The target is the YlxR domain-containing protein from Meiothermus.

Target sequence: MPGKHIPIRQCVACRTRRPKRELLRIVLGEAGPVIDPTGRRPGRGAYVCPDNPECWSEKKLRRFAGAKATELSQALRTLLEGLLPRPS

Starting nanobody, numbered sequentially along its chain: DVQLVESGGGLVQAGGSLRLSCAASGFTIDNYDMYWGRQAPGKGREWVSGISKIKGPTAYASSVKGRFTISRDNAKNTLYLQMNNLKPEDTALYYCVKVDEYILRGGFLEPIYDYWGQGTQVTVSS

The two are predicted to dock like this:
Amino acid sequence: MPGKHIPIRQCVACRTRRPKRELLRIVLGEAGPVIDPTGRRPGRGAYVCPDNPECWSEKKLRRFAGAKATELSQALRTLLEGLLPRPS
Amino acid sequence: DVQLVESGGGLVQAGGSLRLSCAASGFTIDNYDMYWGRQAPGKGREWVSGISKIKGPTAYASSVKGRFTISRDNAKNTLYLQMNNLKPEDTALYYCVKVDEYILRGGFLEPIYDYWGQGTQVTVSS
Repeated sequence: MPGKHIPIRQCVACRTRRPKRELLRIVLGEAGPVIDPTGRRPGRGAYVCPDNPECWSEKKLRRFAGAKATELSQALRTLLEGLLPRPS
Repeated sequence: DVQLVESGGGLVQAGGSLRLSCAASGFTIDNYDMYWGRQAPGKGREWVSGISKIKGPTAYASSVKGRFTISRDNAKNTLYLQMNNLKPEDTALYYCVKVDEYILRGGFLEPIYDYWGQGTQVTVSS
């Protein structure tokens, strides 16, 4: 039987430990944050609760995202509050 | 290889209904954010509706809220768009779209590595 390991990660905003599958992955690239729902982007990732709007606040994201915290907060609200992204 | 095959389009009178289907292959749709987009004649592409990989809310363009419903059947690897109370303004080529990632650009969230199907035509007569 394969192992029953459930990877656990900590939300960067609220510090709650949750199964990785329940969290939204964010990778800081050279051009800024990338939201990575699949979890497959290379690089060091951070994780945020997708079901708690307090975790998307600029204040709670600033330690992780620095100068990009405002933009990241707005992007998370757009994606997670049921608004559509801009088409590429 | 990734494929998205849309179907269910057609000619319908205003006030009518259609259900669009998108059969996906080469990937499992519950691992990705999935969208319906459309392009009306002479206009750019626009998002119509989206459904998140994670159990977040579904999203709708303001012009279709209350009339369209996005859903998916993970067992059939298929995305749906139920379209009710259709209007001539809904006439467009409708695309199923797979989104891998989003980038922040100029304060806006933009999908990247998005894959679009070939589309299914919806024509609403007045």

All structures and binding effects here are computed and still need experimental confirmation.

## Trial 1: K55R

The binder's K55, in CDR2, has no steady contact with the target. Carrying K55R, the binder is predicted to bind better than the starting design, and it becomes the current lead. The arginine lies against target P50 and D51 and hydrogen-bonds to the P50 backbone. This probably outweighs the losses nearby, which include the hydrogen bond from binder K53 to target P37.

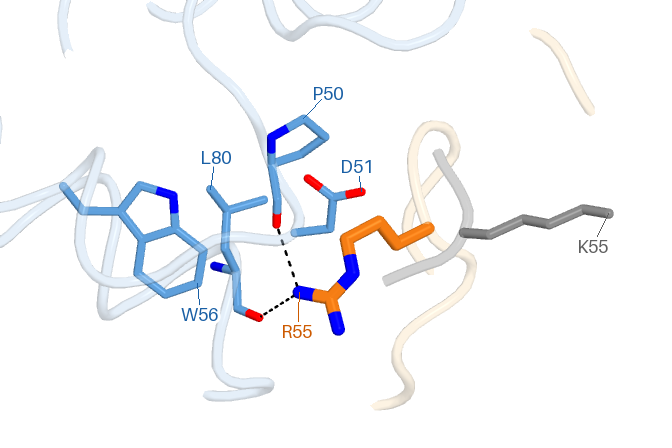
K55R near target P50 and D51, with the old side chain gray, the new one orange and target residues blue. Dashes in these pictures mark polar contacts in a single prediction; the text counts only contacts that most of the models share.

## Trial 2: F108H

F108H replaces a CDR3 ring that rests against target R86. The modelled hold on the target is much looser. No reliable pose emerges, so the cause is uncertain, but in this background the smaller, more polar ring may support the loop poorly.

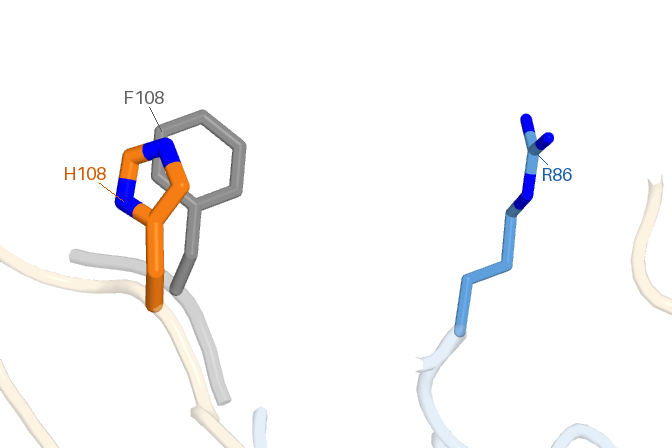
F108H beside target R86.

## Trial 3: L109T

The binder's L109, in CDR3, contacts target A75, T78, L79 and P85 and shares a backbone hydrogen bond with R86. For the L109T variant, predicted binding strength shrinks sharply. The complex is too uncertain to inspect, though a short, polar threonine plausibly covers this largely nonpolar patch badly.

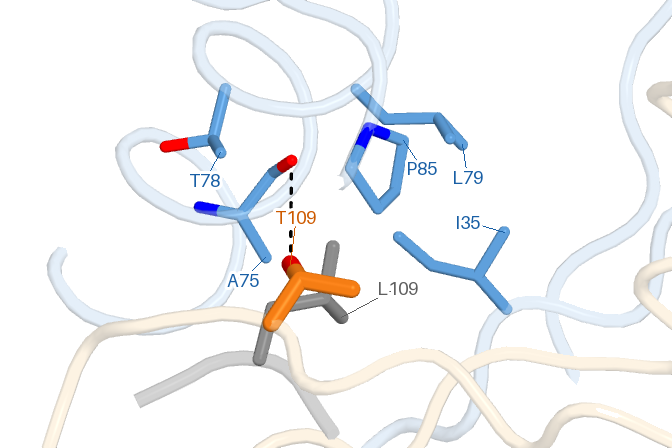
L109T among target A75, T78, L79 and P85.

## Trial 4: D33N, S52L, E101Y

In the binder, D33 (CDR1) touches target P37, S52 (CDR2) has no steady partner, and E101 (CDR3) contacts target V34 and forms a salt bridge with R41. Carrying D33N, S52L and E101Y, the binder is greatly impaired in predicted binding relative to the current lead.

N33 and Y101 keep the packing, without the salt bridge, and L52 grazes target L79 and L80. Binder Y35 and W47 lose contacts along target L84 to P87, which may explain the drop, but no single mutation can be blamed.

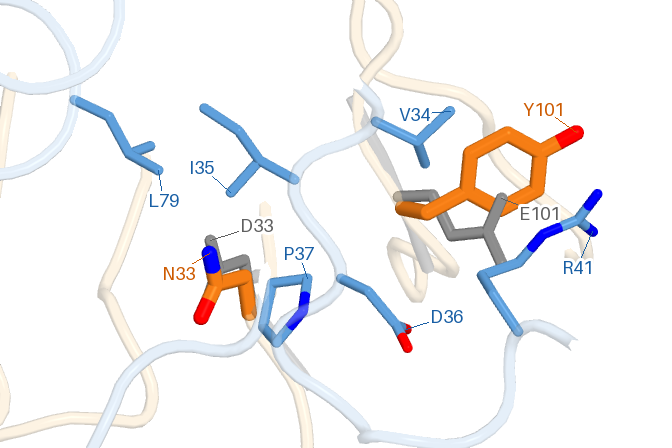
E101Y and D33N near target V34, P37 and R41.

## Trial 5: R55G, E101L

R55G removes the side chain at target P50 and D51, while E101L replaces the acid paired with target R41. The computed hold becomes much looser, with no dependable pose. Giving up the arginine gained in trial 1 probably contributes.

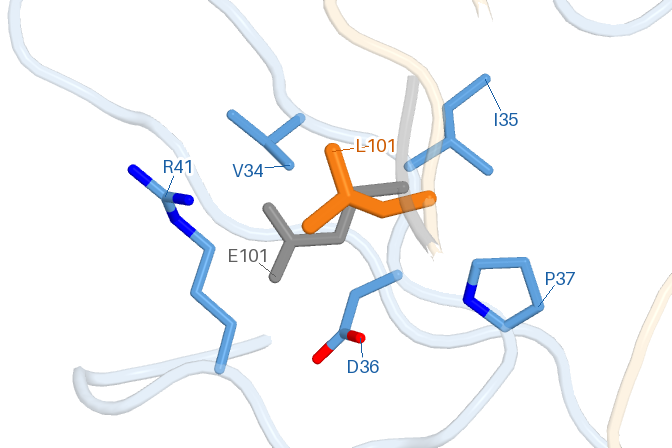
E101L near target V34, D36 and R41.

## Trial 6: F108Y, P111N

In CDR3, F108 leans on target R86 and P111 on target P85. With F108Y and P111N, expected binding strength falls far below the current lead's. The binder cannot be placed with confidence. One possibility is that losing the rigid proline loosens the loop.

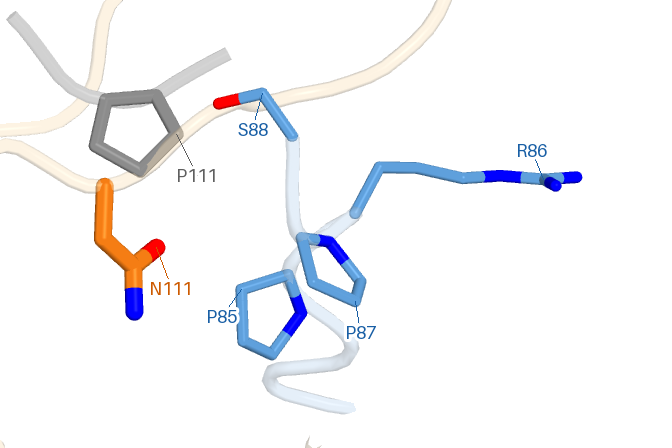
P111N beside target P85 to S88.

## Trial 7: I103V, F108R

The binder's I103, also in CDR3, touches target V34, and its F108 touches target R86. Carrying I103V and F108R, the binder is predicted to bind far worse than the current lead. V103 keeps its contact, but R108 finds no steady partner, perhaps because target R86 repels its positive charge. The contacts of binder Y35 and W47 also rearrange.

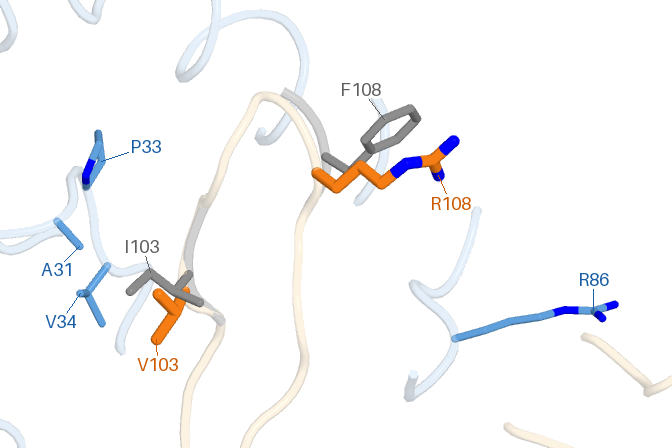
I103V and F108R with target V34 and R86.

## Trial 8: E101Y, F108H, L109P

E101Y replaces an acid that pairs with target R41 but sits near the like-charged D36. F108H alters the ring at target R86, and L109P the residue on target A75, T78, L79 and P85. The modelled hold is tighter, and all three mutations join K55R in the current lead.

Y101 lies against target V34 and R41, shedding both the salt bridge and the likely repulsion. H108 only brushes target R86. P109 keeps leucine's contacts and backbone hydrogen bond, while binder L104 gains target I35 and L72. Proline may stiffen the loop in a useful shape. Since F108H fares badly alone, as does E101Y with other partners, the gain seems to depend on the combination.

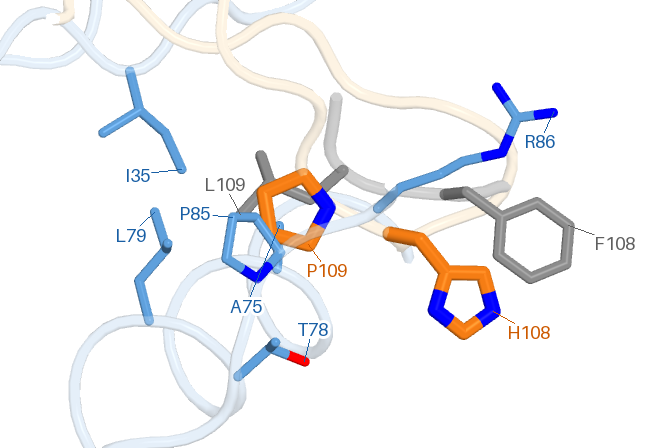
L109P and F108H near target A75, L79, P85 and R86.

## Trial 9: D33N, E110Y

Binder D33 touches target P37, and E110 in CDR3 forms a salt bridge with target R86. For the variant with D33N and E110Y, computed binding strength drops steeply. Y110 meets target S88 instead, N33 skims target L84, and binder Y35 and W47 leave target P85. The lost charge pair is a plausible cause, although D33N may share the blame.

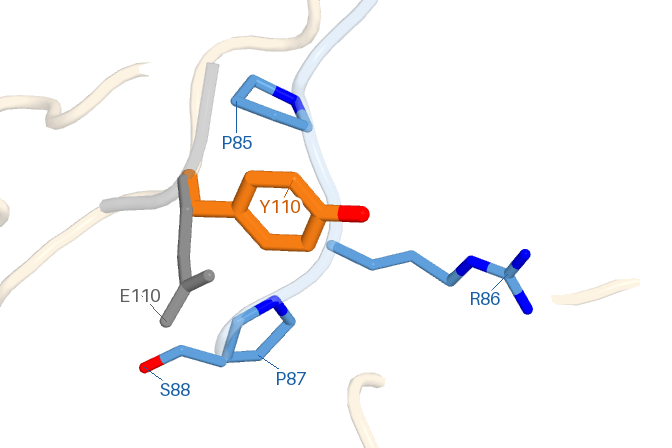
E110Y beside target P85 to S88.

## Trial 10: A59S, D100G, P111E

The binder's A59 (CDR2) sits against target G82, L83 and L84. In CDR3, D100 lightly touches target P37, T38 and R41, and P111 rests on target P85. Carrying A59S, D100G and P111E, the binder is severely impaired in predicted binding and has no trustworthy pose. Adding a glycine while removing a proline may leave CDR3 too flexible.

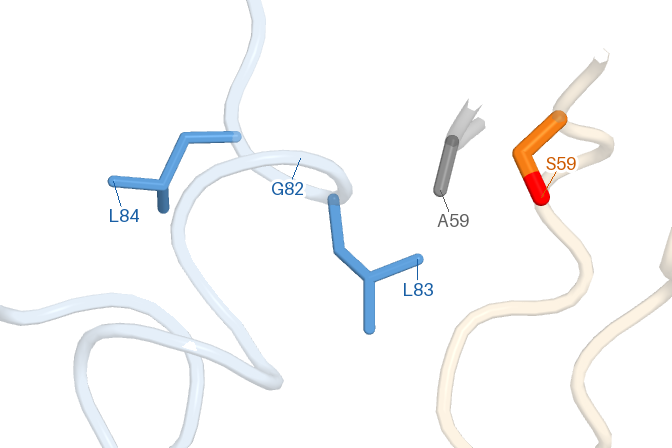
A59S beside target G82, L83 and L84.

## Trial 11: R55H, L104D, P109H

R55H changes a residue that now touches target L80. L104D replaces a leucine among target P33, I35, E71, L72 and A75, and P109H replaces the proline on target A75, T78, L79 and P85. The predicted hold is far looser, and the binder's placement is uncertain. An aspartate probably suits the nonpolar site beside target E71 poorly, and histidine may not fit the proline's space.

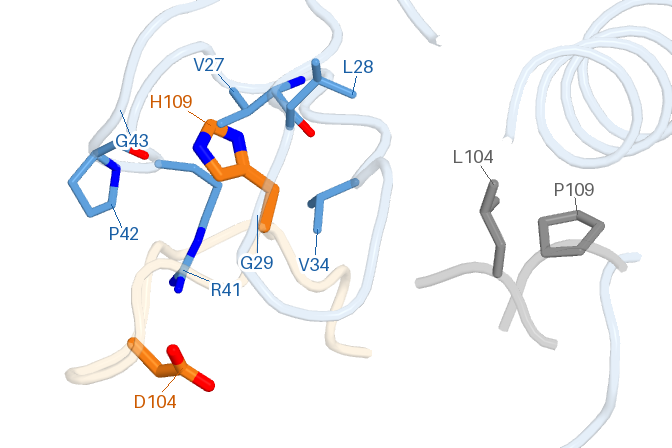
P109H and L104D, with the variant overlaid on the earlier design's pose and target V27, V34 and R41 drawn.

## Trial 12: Y101L, P109L

Binder Y101 contacts target V34 and R41, while binder P109 lies between the target helix around L79 and P85. With Y101L and the reversion P109L, modelled binding strength shrinks greatly. The pose shifts: L101 keeps only target V34, and L109 loses target T78, L79 and the backbone bond to R86. Leucine serves at 109 in earlier leads, so its fit likely depends on the rest of the loop.

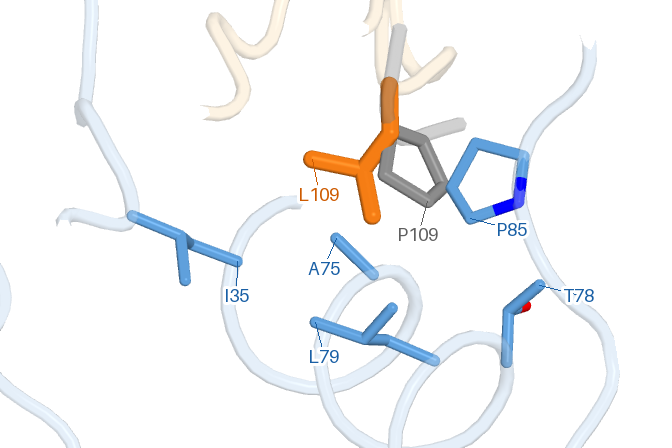
P109L among target I35, A75, T78, L79 and P85.

## Trial 13: N31D

The binder's N31, in CDR1, makes no lasting target contact. Carrying N31D, the binder is expected to bind less well than the current lead. D31 just reaches target T38, while binder Y35 and A59 lose target L84. The local contacts do not explain these distant losses.

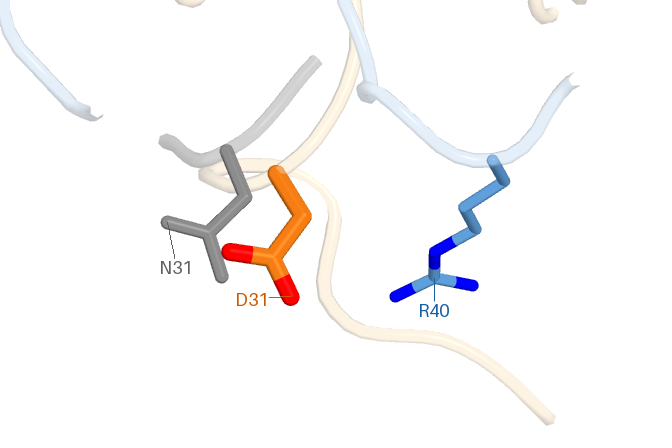
N31D near target R40.

## Trial 14: Y32V, Y35L, Y102H

Y32V and Y35L remove CDR1 rings from target T38 and from L84 and P85, respectively. Y102H alters a CDR3 residue that contacts target I35, P37, L79 and P85 and pairs with the I35 backbone. The computed hold loosens drastically, and no credible pose remains. Losing so much aromatic packing at once is the likely reason, though the mutations cannot be separated.

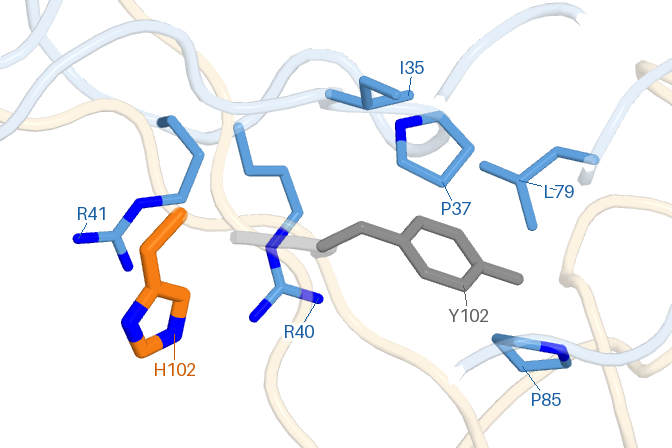
Y102H, with the variant overlaid on the earlier design's pose and target I35, P37, L79 and P85 drawn.

## Trial 15: Y35W, Y101R, G107A

Binder Y35 rests on target L84 and P85, binder Y101 on target V34 and R41, and G107 in CDR3 bonds to the backbone of target A75. For the variant with Y35W, Y101R and G107A, predicted binding strength declines sharply.

A107 keeps the backbone bond, but W35 moves to target P87 and binder W47 loses target L84 and P85. R101 puts a positive charge beside target R41. Both crowding and repulsion may contribute.

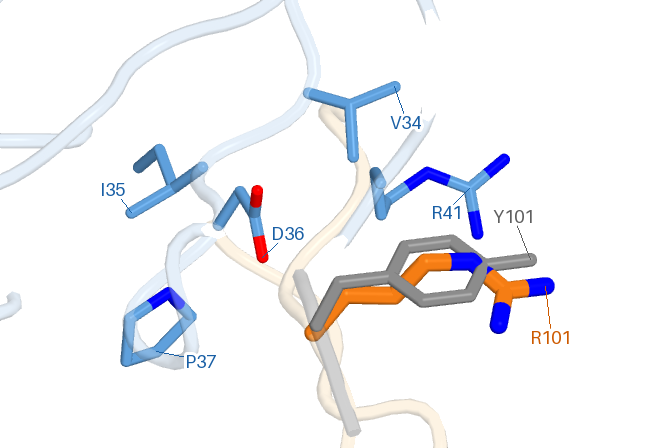
Y101R near target V34, D36 and R41.

## Trial 16: K53S

In the current lead, K53 of CDR2 has no consistent target contact. Carrying K53S, the binder is impaired in modelled binding. S53 grazes target P37, while binder W47 loses its hydrogen bond to target R86 and binder P57 leaves target E81. The lysine may help indirectly, but the contacts do not show how.

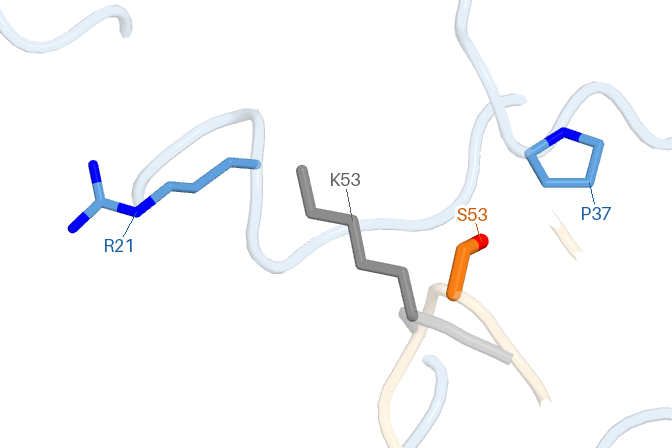
K53S near target R21 and P37.

## Trial 17: I54M, K98Q

I54M changes a CDR2 residue lying against target L24 and P50, and K98Q changes a CDR3 residue with no steady target contact. The predicted hold is tighter, so both mutations enter the current lead.

M54 contacts target E22, L23 and P50, and binder K53 regains its hydrogen bond to the backbone of target P37. The flexible methionine may follow this surface better than branched isoleucine. Q98 still has no steady partner, but could act indirectly.

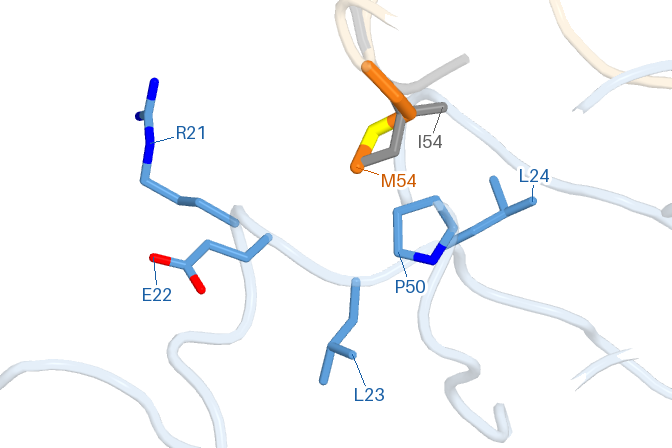
I54M near target E22, L23, L24 and P50.

## Trial 18: D33W, M54L

Binder D33 now only skims target P37, and binder M54 meets target E22, L23 and P50. With D33W and M54L, computed binding strength falls far below the current lead's. W33 contacts target L80 and L83, L54 keeps only target P50, and the pose shifts, costing binder Y35 and W47 contacts along target L84 to R86. The bulky tryptophan may push the binder out of place.

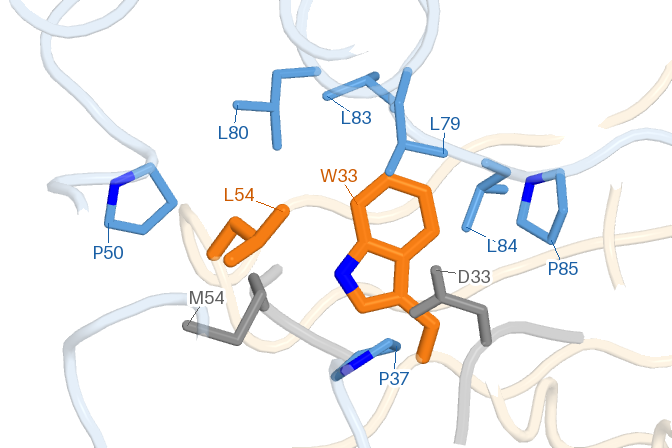
M54L and D33W near target P37, P50, L80 and L83.

## What the predictions favor

The best design is the lead from trial 17, which carries I54M, K55R, K98Q, E101Y, F108H and L109P. It has a confidently modelled interface and is predicted to bind far better than the start.

Final sequence: DVQLVESGGGLVQAGGSLRLSCAASGFTIDNYDMYWGRQAPGKGREWVSGISKMRGPTAYASSVKGRFTISRDNAKNTLYLQMNNLKPEDTALYYCVQVDYYILRGGHPEPIYDYWGQGTQVTVSS

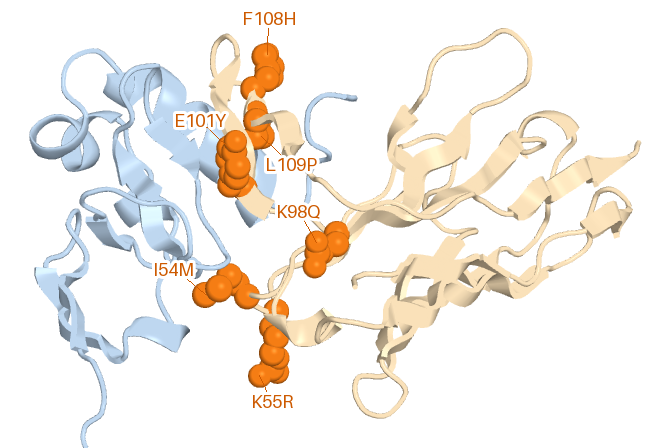
The final complex, with the target pale blue, the binder pale orange and side chains that differ from the start as orange spheres.

The predictions favor a binder that holds the target's G82 to S88 tail. Binder Y35, W47 and P111 place rings against target P85, the small A59 sits at target G82 to L84, and the acidic E110 pairs with target R86. Many weaker-ranked variants disturb Y35 or W47, even without mutating them.

Around target I35 and the E71 to L79 helix, the preferred CDR3 offers an aromatic Y102 and nonpolar L104 and P109, along with backbone hydrogen bonds. Y101, H108 and P109 are supported only as a set. In CDR2, the predictions favor arginine at 55, lysine at 53 and, together with K98Q, methionine at 54.

They disfavor polar replacements at binder 104 and 109, positive charge at 101 or 108 beside the target's arginines, extra bulk at 33 or 35, and loss of P111 or the interface tyrosines. Most of these warnings come from combined mutations, so they are less certain for any one position.